Target: Antitoxin Xre/MbcA/ParS-like toxin-binding domain-containing protein

Target sequence: MSMQDMYLSAFKQEHWDTFVELFDEWYATLPTEWKEEARLRGIPEDIGRVLLCEMKDSALKWIEKKVPALGDQSPASYLETEEGTNALRAAILRMPR

Starting nanobody sequence: EVQLVESGGGLVQPGGSLRLSCAASGFNFRMSDMSWVRQAPGKGLEWVAVIYVVESLTDYVDSVKGRFTISRDNAKKSLYLQMNSLRAEDTAVYYCARHDTKDLDNFSLENYVRGQGTLVTVSS

Predicted structure:
């Protein structure tokens, strides 16, 4: 069972939706330039909301890095499929904060 | 200044129950993952449970699954651990803990900020 499969099995839309809403006020304060760059790079808006708030412009580099918590795969590789995208959502929710 | 104050420990017979509480202040409790960790006499720290920012999302060490329930009240900035079906091996000092965000920037041997602890003794 891959790391993606483990995260996907743990994914629940209601958990993710509740989590993303916590960032609404913070996200509204972020530079439009960051939001546009994330969009142009194909980062889903909901994921971008969380990552830009927590990592600022470093989010754009992080999306391409191999991440140990993702089984040494990049977030970008997860984003290649709908299932991988949900797995990434589950993983982001569990990152230490 | 971060403060975590545990309470609710005591002496209980095997099979009994206790509810631990933790009062938190000095940090953004709402946006923090919160944990219980424990230290049995003469042993190292063992992670017990975590509750995430989404309070319905929790995880437990295998030895307490089905017996312990972690919960939080964000309005009261409080963390709880309901412990049922207690066993002698659950005897420990229980600590309310949060991940030290400085550990992500500067590695530290202590990965948690924790309170003074509350003693749980499970004995016949």

All structures here are computed rather than measured, so every effect on binding is a prediction.

## Mutant 1

Q: Judge the binder change Val53Tyr against the starting nanobody, the first template: does predicted binding drop?

A: Yes, it drops. In the template, Val53 of CDR2 rests against the target's Phe19 and Arg97. The mutant has no reliable pose, but a tyrosine ring may be too bulky for that space.

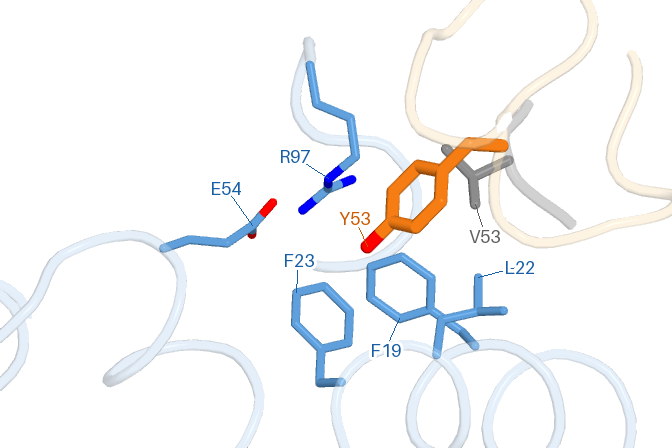
Val53Tyr overlaid on the template's pose, with the old side chain gray, the new one orange and target residues, including Phe19 and Arg97, blue. In every panel, a dashed line is a polar contact in that particular model; the description keeps to bonds found in a majority of the models.

## Mutant 2

Q: Does Ser32Gln/Asp33Tyr/Val54Phe do anything to binding at all?

A: Yes, it is predicted to weaken it. In the template's CDR1, Ser32 grazes target Arg97 and Asp33 shares a backbone hydrogen bond with it, while Val54 of CDR2 meets target His15 and Phe19. Three larger side chains could crowd these contacts, though the mutant's placement is uncertain.

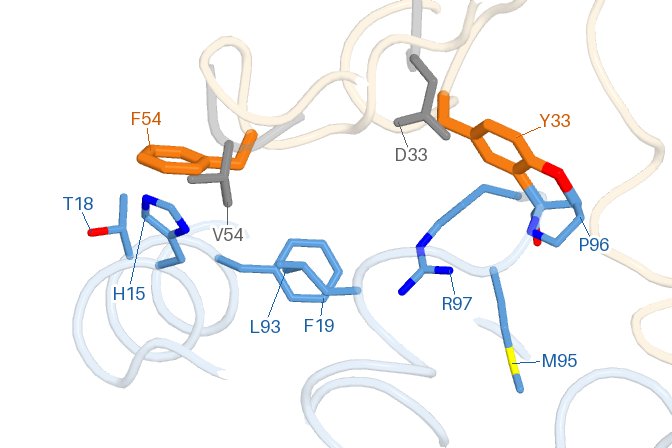
Asp33Tyr and Val54Phe beside target His15, Phe19 and Arg97.

## Mutant 3

Q: Rank Asp33Ile/Ser56Asn/Leu57His against the template: which should bind more strongly?

A: The template is predicted to. Besides its Asp33 backbone bond, it has a hydrogen bond from Ser56 to target His15, and Leu57 lies against target Leu93 and Arg94. Asparagine may misplace that hydrogen bond and histidine may pack less well, but no dependable pose shows this.

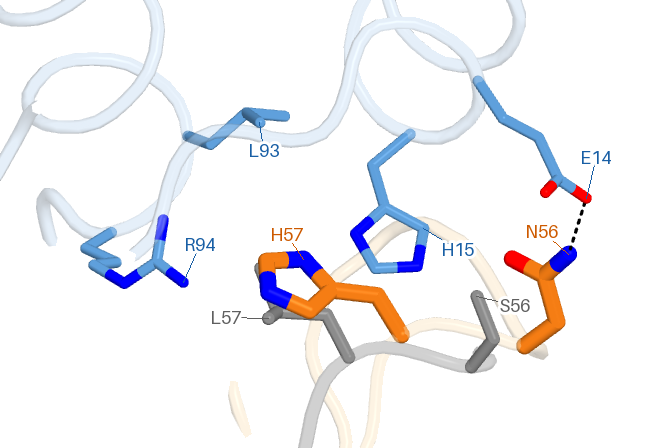
Ser56Asn and Leu57His with target His15, Leu93 and Arg94.

## Mutant 4

Q: If Val53Asp/Ser56His/Leu57Glu were adopted, would it be worth keeping?

A: No, predicted binding declines, and the new contacts are unclear. Two hydrophobic side chains that cover target Phe19 and Leu93 become acids, which are costly to bury even near arginines. Replacing the serine that bonds to target His15 may also contribute.

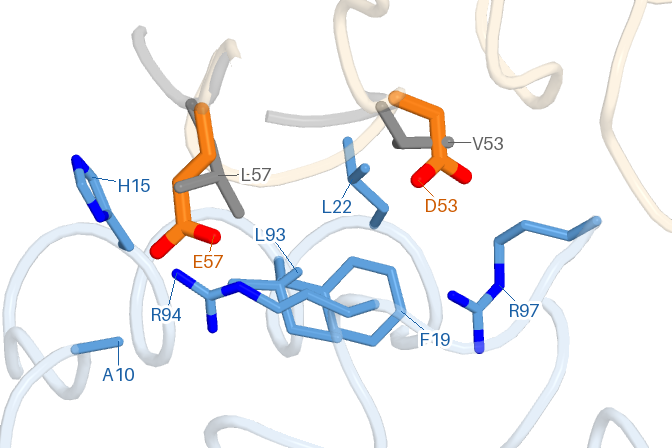
Val53Asp and Leu57Glu overlaid on the template's pose, near target Phe19, Leu93, Arg94 and Arg97.

## Mutant 5

Q: Is it true that Val53Thr/Ser56Thr/Leu57Arg/Leu104Thr would leave binding unaffected?

A: No, binding is expected to drop. Threonine adds polarity beside target Phe19, and arginine brings a like charge toward target Arg94. The template's Leu104, in CDR3, only brushes target Pro96. With four changes and no trustworthy pose, the cause stays open.

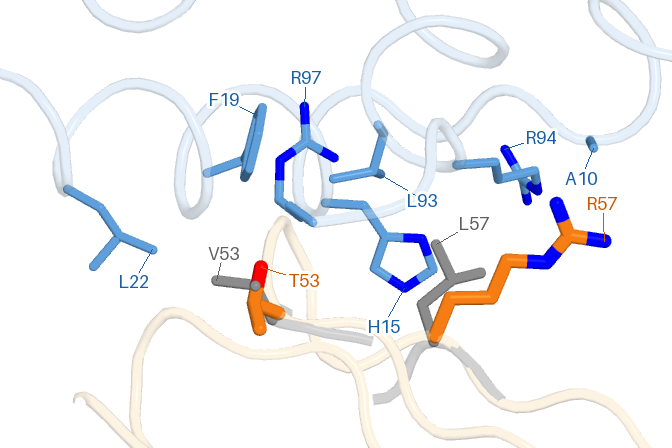
Val53Thr and Leu57Arg overlaid on the template's pose, near target Phe19, Leu93 and Arg94.

## Mutant 6

Q: Judge Leu104Tyr: does binding to the target drop?

A: No, predicted binding climbs. Where leucine hardly reaches target Pro96, tyrosine settles against target Met55, Trp62 and Met95, probably because a broad ring suits methionine and tryptophan neighbors. Binder Asp105 also gains a backbone hydrogen bond with target Ala69, and binder Phe107 gains contact with target Ala91 and Arg94. This mutant becomes the template.

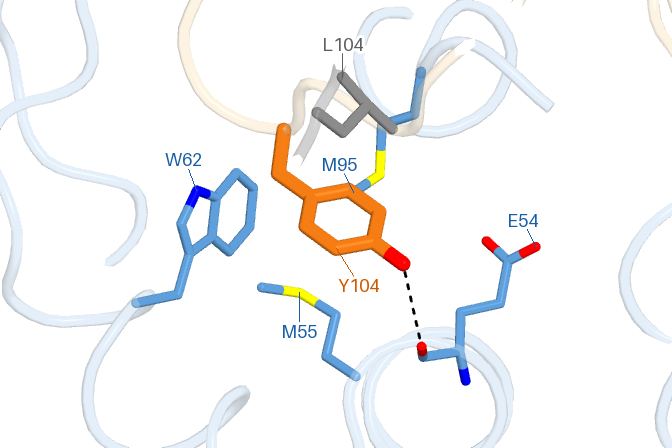
Leu104Tyr among target Met55, Trp62 and Met95, with the old binder overlaid on the new pose.

## Mutant 7

Q: Does Tyr52Trp/Val54Thr/His99Phe affect binding at all?

A: Yes, it greatly weakens predicted binding. The template sets Tyr52 against target Arg94, Val54 against target His15 and Phe19, and His99 of CDR3 against target Pro96. Larger rings or a new hydroxyl could disturb this packing, but the mutant cannot be placed reliably.

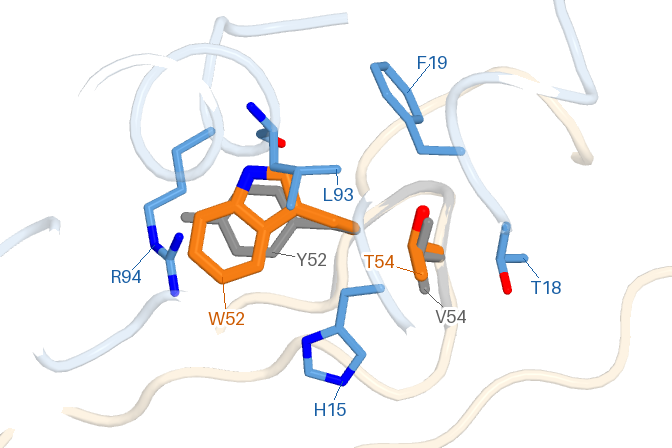
Tyr52Trp and Val54Thr overlaid on the template's pose, near target His15, Phe19 and Arg94.

## Mutant 8

Q: Rank Leu57Asp/Tyr104Val/Phe107Tyr against the template: which should bind more strongly?

A: The template, by a wide predicted margin. Its Phe107 nestles among target Ala69, Ala91, Arg94, Met95 and Pro96, a mostly nonpolar site that may not welcome a hydroxyl. The mutant also gives up the ring at 104 and puts a charge at 57. Its pose is uncertain, and these effects cannot be separated.

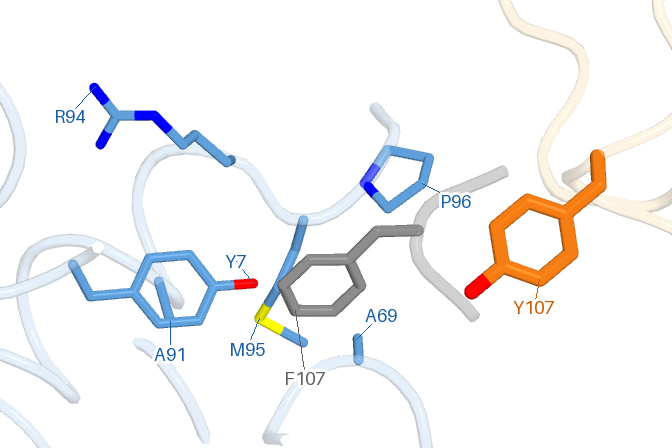
Phe107Tyr overlaid on the template's pose, among target Ala69, Ala91, Met95 and Pro96.

## Mutant 9

Q: If Val53Tyr were adopted now that the template carries Tyr104, would it be worth keeping?

A: No, predicted binding declines steeply. Valine still touches target Phe19 and Arg97, and tyrosine again yields no credible pose. The added CDR3 contacts apparently cannot offset a poor fit in CDR2.

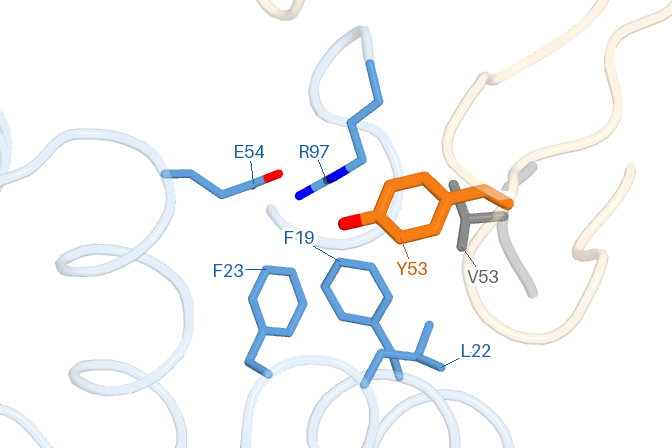
Val53Tyr overlaid on the template's pose, near target Phe19, Leu22, Phe23 and Arg97.

## Mutant 10

Q: Is it true that Met31Leu/Tyr104Phe/Asp105Gly would leave binding unaffected?

A: No, binding is expected to rise. The template's Met31 only skims target Leu22 and Arg97, whereas Leu31 engages the hydrophobic target residues Leu22, Phe23 and Trp26. Binder Phe104 keeps target Met55 and Trp62 and trades Met95 for Glu54 and Arg97. Gly105 forfeits aspartate's hydrogen bond to target Trp62 and salt bridge to Lys65, but keeps the Ala69 backbone bond and adds one to Pro96.

Around target Arg97, binder Asp33 swaps its hydrogen bonds for a salt bridge, His99 bonds to the backbone, Thr101 makes contact and Val53 loses it. No single change can be credited, and all three pass into the template.

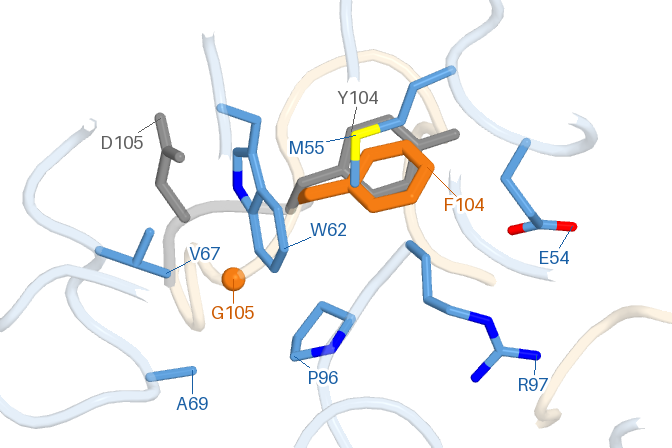
Tyr104Phe and Asp105Gly with target Met55, Trp62, Ala69 and Pro96.

## Mutant 11

Q: Judge Asp33Gln/Tyr52Thr/Val53Gly/Val54Lys: does binding drop?

A: Yes, predicted binding drops sharply. The changes remove the charge paired with target Arg97, the ring on target Arg94 and a side chain on target Phe19. Lysine also replaces a valine lodged among target His15, Thr18, Phe19 and Leu93. Any of these could matter, and no firm pose distinguishes them.

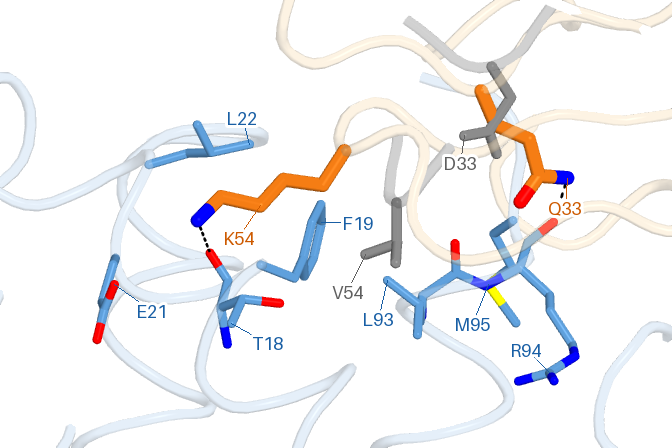
Asp33Gln and Val54Lys with target Thr18, Phe19 and Leu93.

## Mutant 12

Q: Does Phe104Asp do anything to binding?

A: Yes, it is predicted to weaken it severely. The template's ring lies against target Glu54, Met55, Trp62 and Arg97. The new contacts are unresolved, but a short acid probably cannot cover that surface and may be repelled by Glu54.

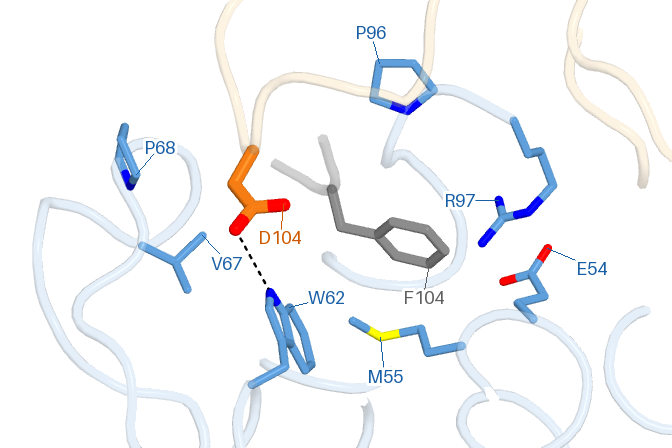
Phe104Asp beside target Glu54, Met55, Trp62 and Arg97.

## Mutant 13

Q: Rank Gly105Asp against the template: which should bind more strongly?

A: The template is predicted to be far stronger. Aspartate regains its links to target Trp62 and Lys65, but the backbone bonds to target Ala69 and Pro96 disappear. Binder Leu31 also loses target Phe23, and binder His99 and Phe104 let go of target Arg97, although Asp33 and Val53 gain contacts there. In this setting, the losses seem to outweigh the restored salt bridge.

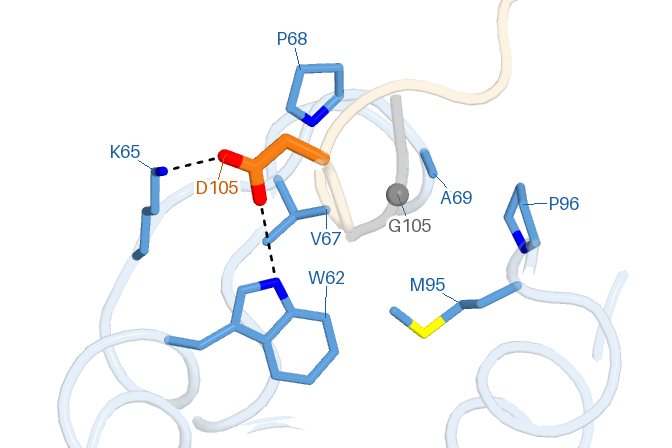
Gly105Asp with target Trp62, Lys65, Ala69 and Pro96.

## Mutant 14

Q: If Thr101Ser/Phe104Arg/Gly105Ile were adopted, would it be worth keeping?

A: No, predicted binding falls a long way. Serine trims a side chain that touches target Arg97, arginine puts a charge where a ring meets target Met55 and Trp62, and isoleucine may strain the backbone bonded to target Ala69 and Pro96. Without a reliable pose, these remain possibilities.

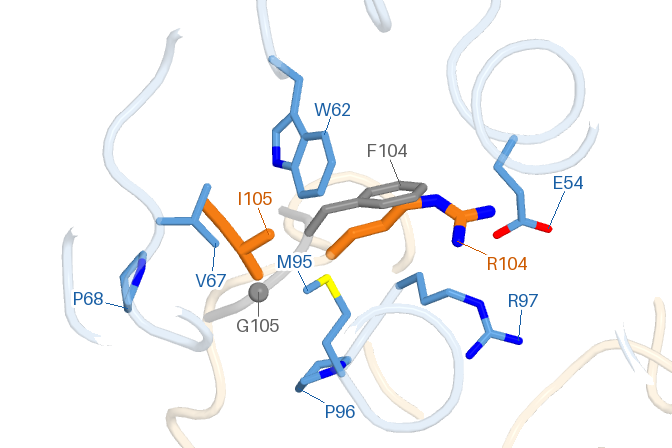
Phe104Arg and Gly105Ile overlaid on the template's pose, near target Glu54, Trp62 and Pro96.

## Mutant 15

Q: Is it true that Leu31Met/Asp33Thr/Val53Leu/Gly105Asp would leave binding unaffected?

A: No, predicted binding rises greatly. Leu53 reaches target Leu22 and Arg97 as well as Phe19, valine's only partner. Thr33 replaces the salt bridge to target Arg97 with a hydrogen bond to its backbone, and leans on target Pro96. Met31 keeps target Leu22 and Phe23 but loses Trp26. Asp105 pairs with target Lys65 and retains the Ala69 backbone bond, though not the one to Pro96.

Elsewhere, binder Ser56 bonds to target His15 as Leu57 leaves it, binder Phe107 gains target Ala91 and Met95, and binder His99 loses target Pro96 and Arg97. Since Gly105Asp alone is harmful, the accompanying changes probably compensate for it or help it fit. All four enter the template.

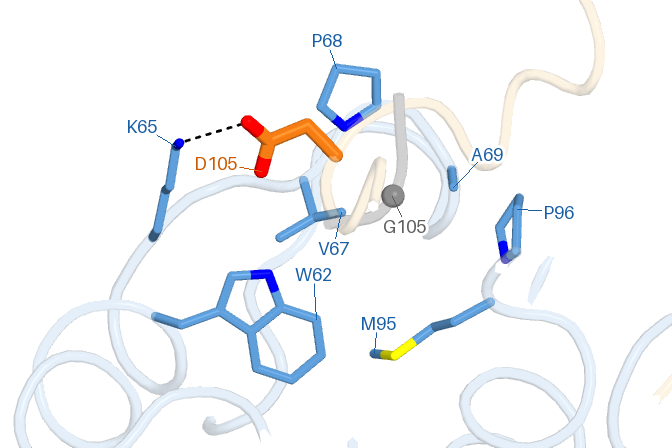
Gly105Asp near target Trp62, Lys65 and Ala69.

## Mutant 16

Q: Judge Arg30Lys/Leu53Gln/Leu57Asp/Asp105Tyr: does binding drop?

A: Yes, it is predicted to drop heavily. The template's Arg30 scarcely meets target Leu22, so the other changes are likelier causes, though the pose is uncertain. Polar residues replace the leucines on target Phe19 and Leu93, and tyrosine cannot form the salt bridge to target Lys65.

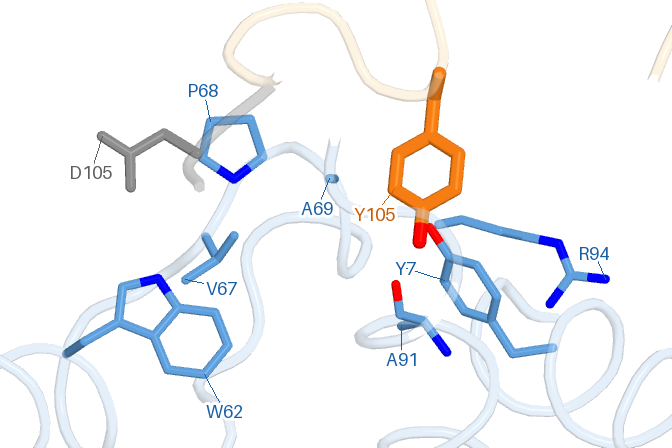
Asp105Tyr overlaid on the template's pose, near target Trp62, Pro68 and Ala69.

## Mutant 17

Q: Does Leu57Trp make any difference to binding?

A: Yes, predicted binding becomes much weaker. Leucine fits against target Leu93 and Arg94, while tryptophan gives no convincing pose. Both are hydrophobic, which suggests that size and shape matter here too.

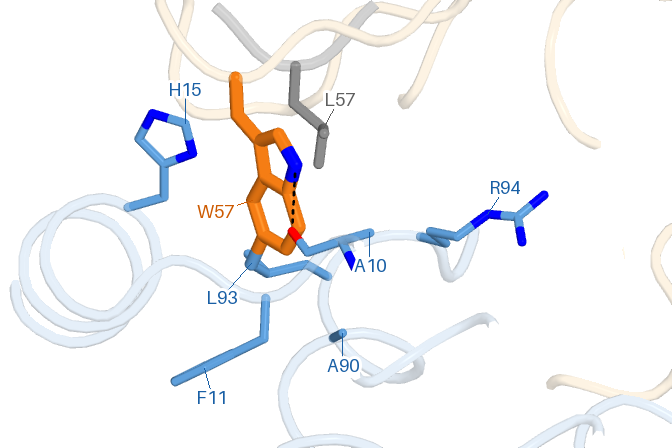
Leu57Trp beside target His15, Leu93 and Arg94.

## Mutant 18

Q: Rank Phe107Trp against the template: which should bind more strongly?

A: The template is predicted to. Like phenylalanine, tryptophan touches target Ala69, Ala91, Met95 and Pro96, but it exchanges Arg94 for Trp62. Binder Asp105 gains contacts with target Trp62 and Lys65, while binder Met31 loses target Leu22. The larger ring may shift the nanobody, though the contacts alone do not explain the decline.

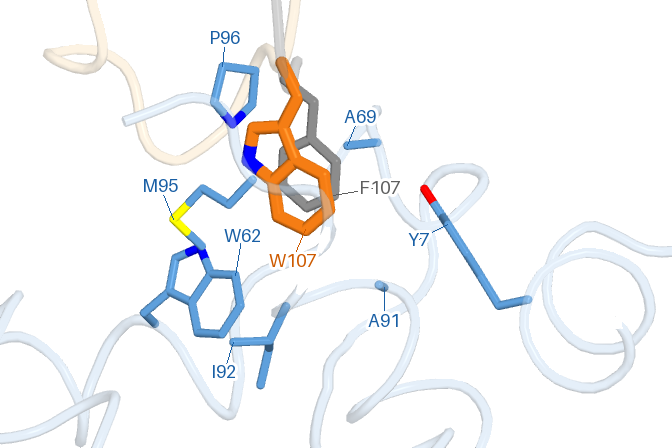
Phe107Trp among target Trp62, Ala69, Ala91, Met95 and Pro96.

## What the target wants

Mutant 15 is the best design overall, with far stronger predicted binding than the start, from which it differs by Asp33Thr/Val53Leu/Leu104Phe.

Final sequence: EVQLVESGGGLVQPGGSLRLSCAASGFNFRMSTMSWVRQAPGKGLEWVAVIYLVESLTDYVDSVKGRFTISRDNAKKSLYLQMNSLRAEDTAVYYCARHDTKDFDNFSLENYVRGQGTLVTVSS

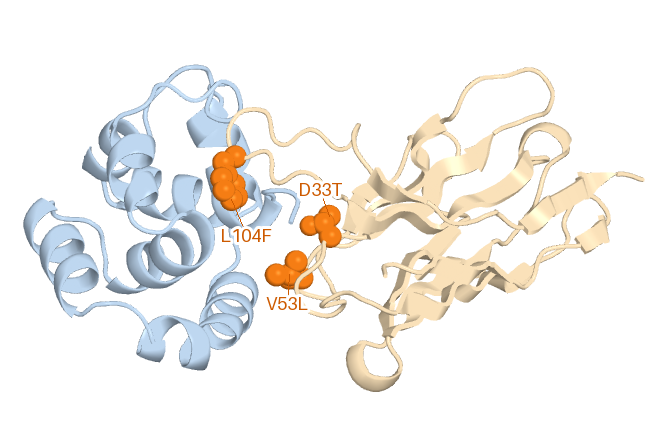
The final complex, with the target pale blue, the binder pale orange and the side chains that differ from the start as orange spheres.

In CDR3, the predictions favor an aromatic ring at 104 against target Met55 and Trp62, and phenylalanine over tryptophan at 107. Position 105 depends on context: glycine and aspartate each appear in improved designs, always with a backbone bond to target Ala69.

In CDR1 and CDR2, they favor moderately sized hydrophobic side chains: methionine or leucine at 31 on target Leu22 and Phe23, Leu53 and Val54 on target Phe19, and Leu57 on target Leu93. Binder Thr33, Tyr52 and Ser56 engage target Arg97, Arg94 and His15 respectively, although none is tested alone.

The predictions argue against tyrosine at 53, tryptophan at 57 and aspartate at 104. Less directly, the combined mutants suggest keeping charged or strongly polar side chains away from binder positions 53, 54 and 57.